The starting design is a 117-residue nanobody (VHH) modelled against the transcriptional regulatory protein DevR (DosR) from Atribacteria, possibly just one domain of it.

Starting nanobody: EVQLVESGGGLVQPGGSLRLSCAASGGTISTGMIGWFRQAPGKEREFVAAIDAIYGITAYADSVKGRFTISADNSKNTAYLQMNSLKPEDTAVYYCAKFRGGEPDDWGQGTLVTVSS

Target: MVSTTNKTIKVFLVDDNRFFLEGLAYIIATNQQLQVVGTANNGKEALKKIGEANPNVVVTDLVLPDINGIRLAKEILNKKNDVRVIVLSIYKDPEFIKAAKKVGVFAYLYKDESVDQLNRTIIEAYRSLSIQPTKKV

The two are predicted to dock like this:
């Protein structure tokens, strides 16, 4: 369900590199369809803030200081059925991609690619919510 | 605070190329993101491109995709903007900036690019 007026896809970003995260948030916000509704530097902070911010899409690093991003994704998806999770990582090992898919991560992207690709993937993830909710009764 | 100095601006014909440089001192370009912005006469400053010098992720405004390439050389503490297939609408003062607190904050003084037929 996509509105053609004033609708903003709510994005939450998780990465332990505060400076990278701040720059990325600014750049994502230059896309008129996307709104960064919060950021976090670790998994515990992310879980707390996501409950309040109610994002449509969460973008998380794979490696966080307290929990890996795949486990974070599992916890988010277990608690919410109206959210999608994207992993954004420097690690290209196929086993990480397989593990992310098993947990229900929507996509696994790389930090050496473009923000344009990330934004398109965020929009695709948002659109998938109106077709196939994360959990069904 | 990082200090940024832009260079490489000038007059070029449509279809031409220029390479802008953003040399940093008093801090490193590899901490967070660094970007290029531009301001045409009578217009607001707009985003052009950004890079994270450690990870390599890049971003471009739609108006420059496929024509401009941002890069970084950490050993020279310098970011670059290669501008190809230049158009008159690319005429502007180009600024580089380091991001801080979620905003571009440490700004250079700018370099003028004029694309004129």
């Amino acid at each position: 369900m996509v509105s053609t007026t004033n609708k903003t896809i709510k994005v939450f970003l998780v990465d332990d590199n505060r400076f990278f995260l701040e720059g990325l948030a600014y750049i994502i916000a230059t896309n008129q369809q996307l709104q960064v509704v919060g950021t976090a530097n670790n998994g515990k902070e992310a879980l707390k803030k996501i409950g309040e911010a109610n994002p449509n899409v969460v973008v998380t690093d794979l490696v966080l200081p307290d929990i890996n991003g795949i486990r974070l994704a599992k916890e988010i998806l277990n608690k919410k059925n109206d959210v999608r999770v994207i992993v954004l990582s420097i690690y290209k090992d196929p086993e990480f991609i397989k593990a992310a898919k098993k947990v229900g991560v929507f996509a696994y992207l790389y930090k050496d690619e473009s923000v344009d690709q990330l934004n398109r993937t965020i929009i695709e993830a948002y659109r998938s919510l109106s077709i196939q909710p994360t959990k069904k009764v | 605070e990082v200090q940024l100095v832009e260079s490489g601006g000038g007059l070029v014909q449509p279809g031409g190329s220029l390479r802008l440089s953003c040399a940093a001192s008093g801090g490193t370009i590899s901490t967070g993101m660094i970007g290029w912005f531009r301001q045409a006469p009578g217009k607001e400053r707009e985003f052009v491109a950004a890079i994270d010098a450690i990870y390599g992720i890049t971003a471009y405004a739609d108006s420059v995709k496929g024509r401009f390439t941002i890069s970084a050389d950490n050993s020279k503490n310098t970011a670059y903007l290669q501008m190809n297939s230049l158009k008159p609408e690319d005429t502007a003062v180009y600024y580089c900036a380091k991001f801080r607190g979620g905003e571009p904050d440490d700004w250079g003084q700018g370099t003028l690019v004029t694309v004129s037929s």

Residues are numbered sequentially along each chain, without an antibody numbering scheme. Every structure here, like every gain, loss or lack of change, is a computed estimate rather than a measurement.

The nanobody lies across a largely hydrophobic helical face. From CDR1, T31 rests on target F19, and M33 on target G23 and I27. CDR3 residues F99 and P104 meet target Y26, as does framework residue F37, while the binder's F47 and A50 lean on target I27. CDR2 reaches an adjoining loop, where the backbone of I57 and T58 hydrogen bonds to that of target K111, E113 and V115. Binder Y55 hydrogen bonds to target N17, and framework K65 forms a salt bridge with target D116.

Each round makes substitutions in the baseline, the best design so far, and is compared with it.

## Round 1: I57F, F99L, P104Y

Together, I57F, F99L and P104Y underperform in silico. In the baseline, I57 fits against target F20, S114 and V115, while F99 and P104 share target Y26. The variant adds rings at two of these sites and removes one from the third. No reliable pose emerges, so the new contacts are unknown, and the starting design stays.

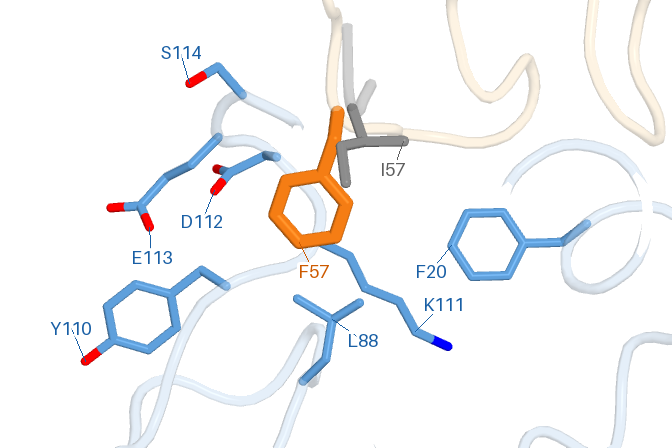
I57F is overlaid on the baseline pose near target F20, K111 and S114, with the old side chain gray, the new one orange and target residues blue. Only one of the repeated predictions is pictured each time, with dashes for its possible hydrogen bonds; a bond that most other predictions lack is treated as absent in the text.

## Round 2: T31R, R100G

The pair T31R and R100G ranks far lower and is dropped. T31 lies on target F19, and CDR3 residue R100 only grazes target E22. Glycine could loosen CDR3 and removes a positive charge near that glutamate, but with the variant's placement uncertain, neither substitution can be singled out.

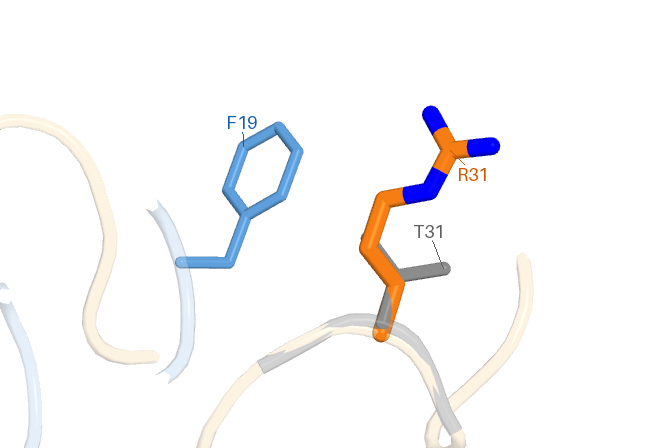
T31R is shown beside target F19.

## Round 3: G32Y, A50W, Y55Q

The calculation strongly disfavors G32Y, A50W and Y55Q in combination. Binder G32 skims target F19 and F20, and A50 sits against target I27, so large rings may crowd both sites. Glutamine can still hydrogen bond, but lacks the ring that Y55 lays on target F20, I90 and K111. No dependable complex is available to test these ideas.

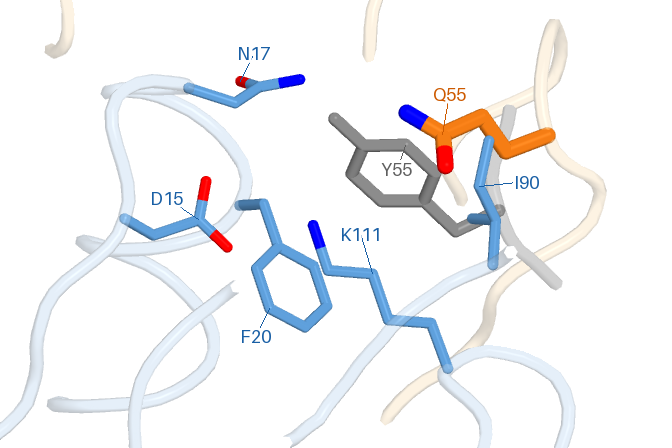
Y55Q is shown among target N17, F20, I90 and K111.

## Round 4: I54K, F99L

Combining I54K with F99L is predicted to be very harmful. CDR2 residue I54 has no lasting contact with the target, whereas F99 covers target G23 and Y26. Losing that ring is a plausible cost, although the pose is unresolved and a new charge in CDR2 could also matter.

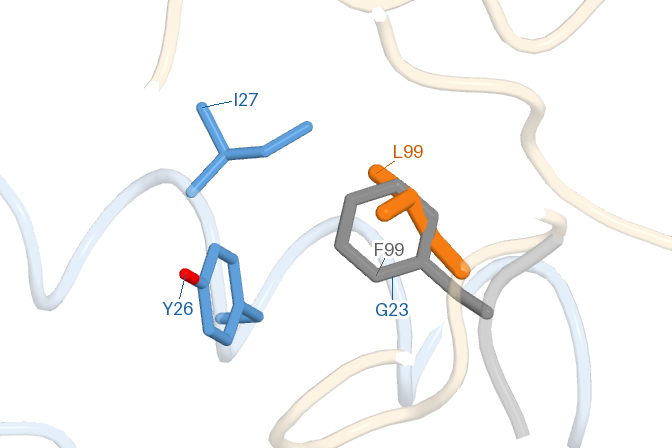
F99L is laid onto the baseline pose beside target G23, Y26 and I27.

## Round 5: G56A, T58N, E103L

With G56A, T58N and E103L, the design ranks much lower and cannot be placed with confidence. G56 brushes target K111 to E113, and binder E103 brushes target Y26. T58 bonds to target E113 and V115 through its backbone. Asparagine has the same backbone atoms but favors an extended shape less than threonine does, which might weaken the pairing.

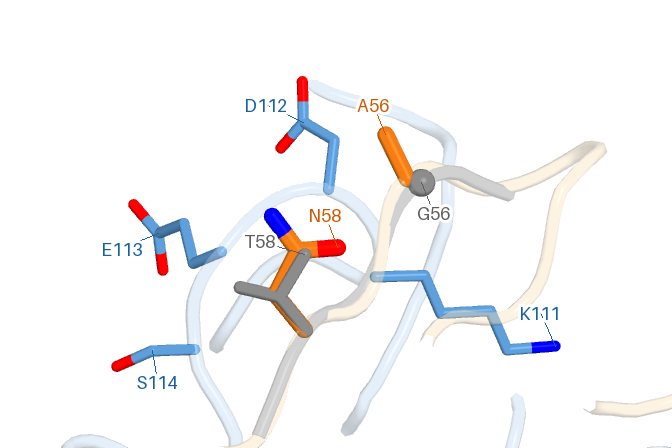
T58N and G56A are superimposed on the baseline pose along target K111 to S114.

## Round 6: I57R

On its own, I57R is disfavored by the calculation, and the starting design remains the baseline. Isoleucine provides a compact nonpolar surface against target F20 and V115. The arginine variant has no trustworthy pose, but a long, charged side chain probably suits this spot poorly, especially with target K111 close by.

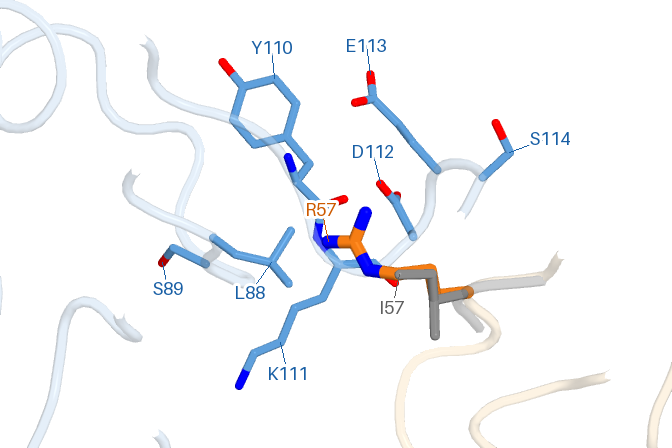
I57R is overlaid on the baseline pose near target L88 and Y110 to S114.

## Round 7: G32S, Y55F, R100K

G32S, Y55F and R100K together underperform by a wide margin in silico. Phenylalanine lacks the hydroxyl with which Y55 presumably bonds to target N17. Serine restricts the backbone at G32, and lysine keeps the charge of R100, both at sites that hardly meet the target. Without a credible pose, the contacts cannot say why such modest changes cost so much.

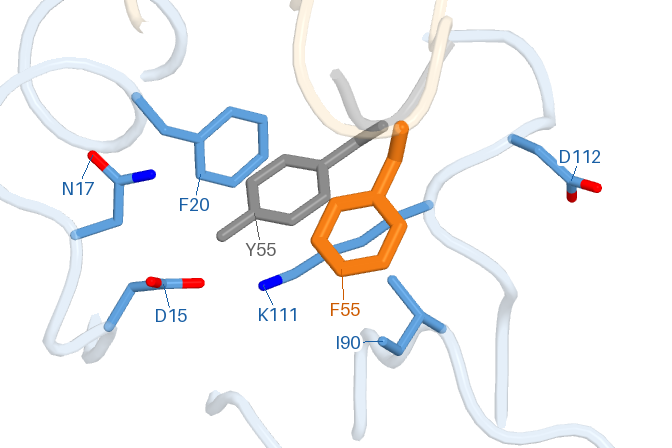
Y55F is placed on the baseline pose near target N17, F20, I90 and K111.

## Round 8: G56A, I57L

The pair G56A and I57L is predicted to be helpful and becomes the baseline. Like isoleucine, L57 touches target F20, S114 and V115 and bonds to the backbone of target K111, but it now packs against K111 as well. Binder M33 also gains contact with target F20.

A56 skims the target loop just as glycine did. Leucine's different branching may fit the site better, or alanine may steady CDR2, since neither is tested alone.

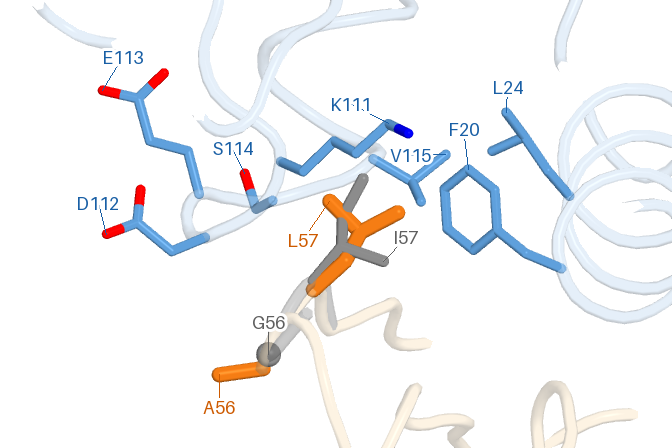
I57L and G56A are shown with target F20, L24 and K111 to V115.

## Round 9: A50I

The single substitution A50I ranks far lower and is discarded. Alanine's methyl group already reaches target I27, and the isoleucine variant finds no convincing pose. The likely inference, consistent with A50W in round 3, is that space is tight here. A hydrophobic neighbor does not always call for a larger hydrophobic side chain.

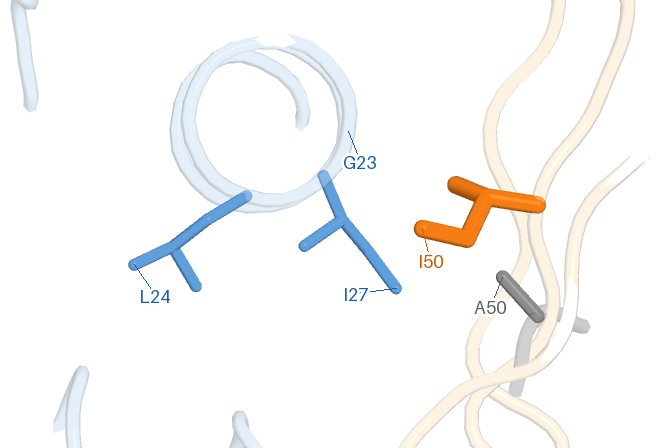
A50I is shown facing target G23, L24 and I27.

## Round 10: T31I, L57N

Introducing T31I and L57N is predicted to be highly harmful. Isoleucine seems a reasonable partner for target F19, which T31 touches. Asparagine, though close to leucine in size, would bring a polar amide against target F20 and V115. That makes L57N the more natural suspect, but no reliable structure supports the guess.

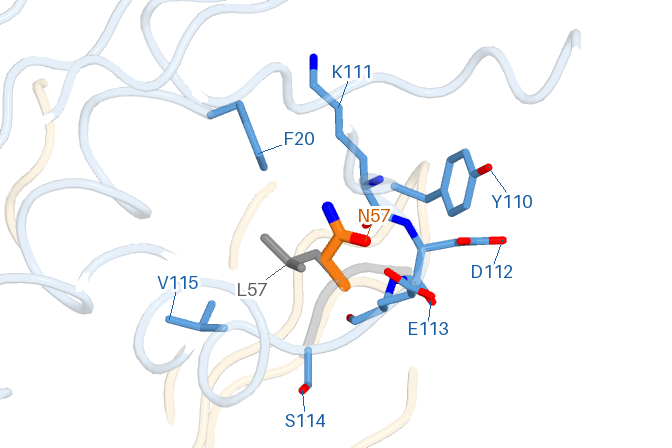
L57N is overlaid on the baseline pose near target F20, K111 and V115.

## Round 11: F99L

Tested alone, F99L is strongly disfavored by the calculation and yields no secure placement. In this baseline, F99 spans target G23, Y26 and I27. A glycine leaves a flat patch on a helix, which a ring may cover better than leucine can. This substitution could also have contributed to the losses in rounds 1 and 4.

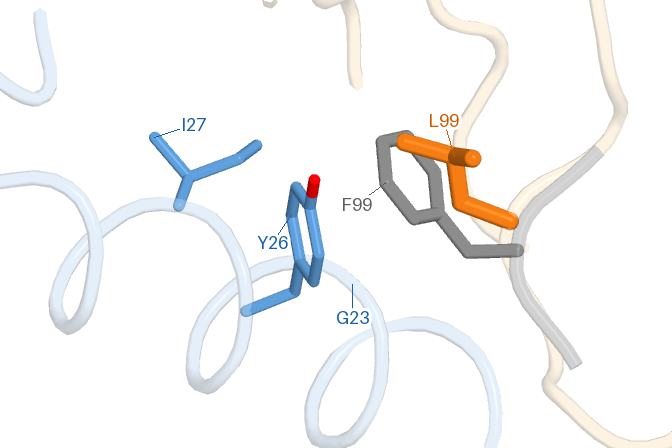
F99L is superimposed on the baseline pose against target G23, Y26 and I27.

## Round 12: L57H, G101S

The design with L57H and G101S ranks much lower, leaving the round 8 baseline in place. Histidine would put a polar ring where L57 meets target F20 and V115. Serine might alter the CDR3 backbone where G101 hydrogen bonds to target E22. The pose is too uncertain to tell these effects apart.

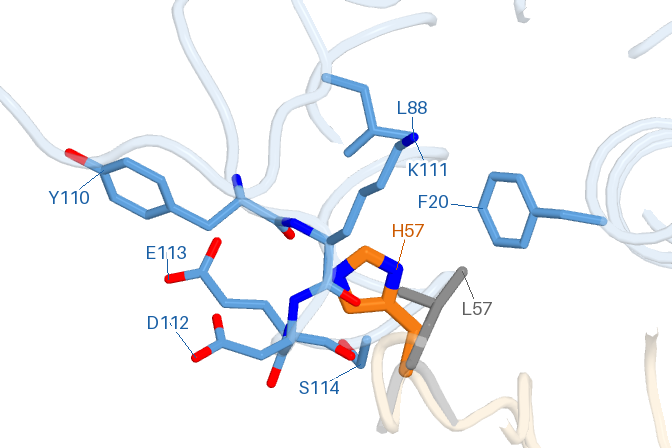
L57H is laid onto the baseline pose near target F20, Y110 and K111.

## Round 13: T31R, M33F, G101N

The variant carrying T31R, M33F and G101N outperforms the baseline in silico and replaces it. F33 keeps methionine's contacts with target F20, G23 and I27 and adds target L24, suggesting that the ring fills this hydrophobic patch more completely. R31 rests on target F19 as threonine did, so arginine can be accommodated here despite round 2.

N101 only grazes target E22, and the backbone hydrogen bond passes to binder G102. Meanwhile, binder F37 loses target Y26, and binder F47 and A50 lose target I27. The net gain belongs to the substitutions as a group.

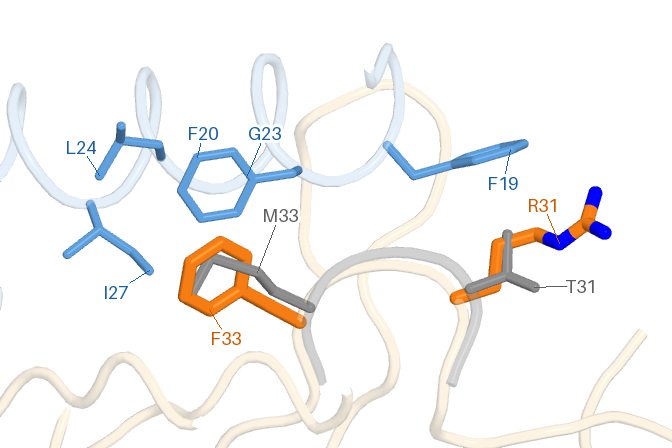
M33F and T31R are shown against target F19, F20, G23, L24 and I27.

## Round 14: N101A

N101A is favored by the calculation and is carried forward. Alanine has as little contact with target E22 as asparagine had, so the direct contact does not explain the gain. Elsewhere, binder F37 returns to target Y26, A50 returns to target I27, and F99 packs against target G23. The smaller side chain may let CDR3 and its neighbors settle more closely onto the helix.

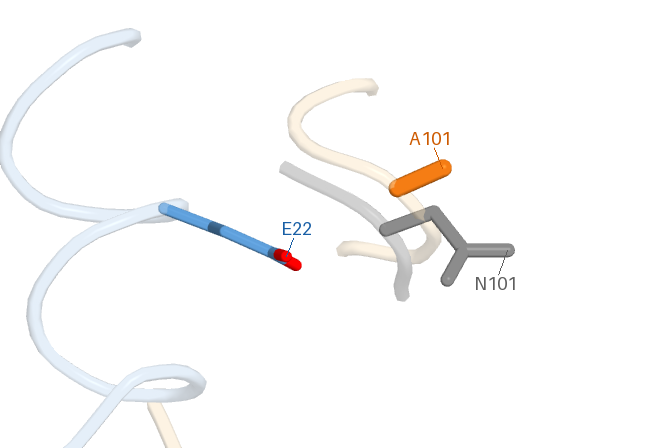
N101A is shown next to target E22.

## Round 15: G32W, L57Y

G32W with L57Y underperforms severely in silico, and no firm pose is found. G32 lies at the fringe of target F19 and F20, while L57 is nestled among target F20, K111 and E113 to V115. Either large ring could crowd its site, so the baseline is kept without a clear culprit.

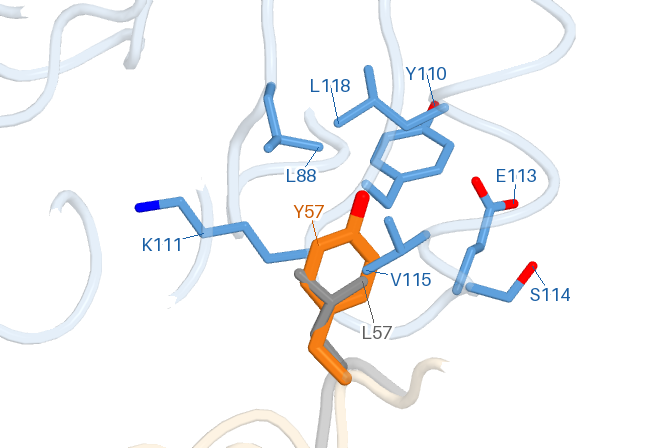
L57Y is shown among target Y110, K111, V115 and L118.

## Round 16: F33W, D52G

The combination of F33W and D52G ranks lower and is not kept. W33 retains phenylalanine's contacts and adds a hydrogen bond to the backbone of target F20. However, G52 loses the contact that D52 made with target F20. Binder Y55 also loses its bond to target N17, F37 leaves target Y26, and F99 leaves target G23.

Tryptophan may shift the binder, or glycine may loosen CDR2. Either way, a new hydrogen bond does not guarantee a better design.

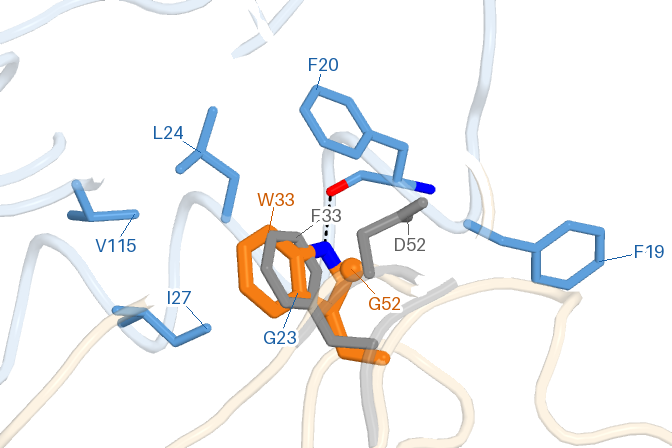
F33W and D52G are shown with target F19, F20, G23, L24, I27 and V115.

## The resulting design

The best design overall comes from round 14 and differs from the start by T31R, M33F, G56A, I57L and G101A. It ranks far above the starting nanobody, and its interface is predicted with confidence.

Final nanobody: EVQLVESGGGLVQPGGSLRLSCAASGGTISRGFIGWFRQAPGKEREFVAAIDAIYALTAYADSVKGRFTISADNSKNTAYLQMNSLKPEDTAVYYCAKFRAGEPDDWGQGTLVTVSS

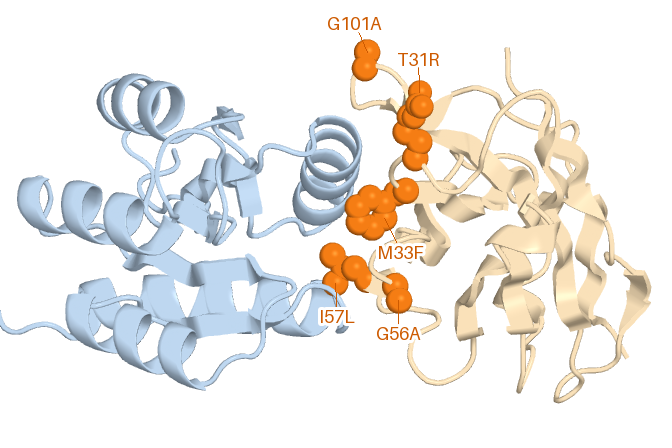
The whole final complex is shown with the target pale blue, the binder pale orange and the side chains that differ from the start as orange spheres.

The predictions favor close hydrophobic coverage of the target helix from F19 to I27. On the binder, that means phenylalanine at 33 over target F20, G23, L24 and I27, and phenylalanine at 99 over target G23 and Y26, with support from F37, F47 and a small A50. Alanine is preferred to asparagine at binder position 101, beside the G102 backbone bond to target E22.

Along the target loop, the calculations favor a medium-sized aliphatic residue at binder position 57, with leucine next to A56 doing best. The favored designs all preserve the backbone pairing of binder residues 57 and 58, the bond from Y55 to target N17 and the salt bridge from K65 to target D116.

The clearest predicted things to avoid on the binder are isoleucine at 50, leucine at 99 and arginine at 57. Aromatic or uncharged polar residues at 57, and replacements of G32 or Y55, also appear only in lower-ranked designs, though always alongside other substitutions.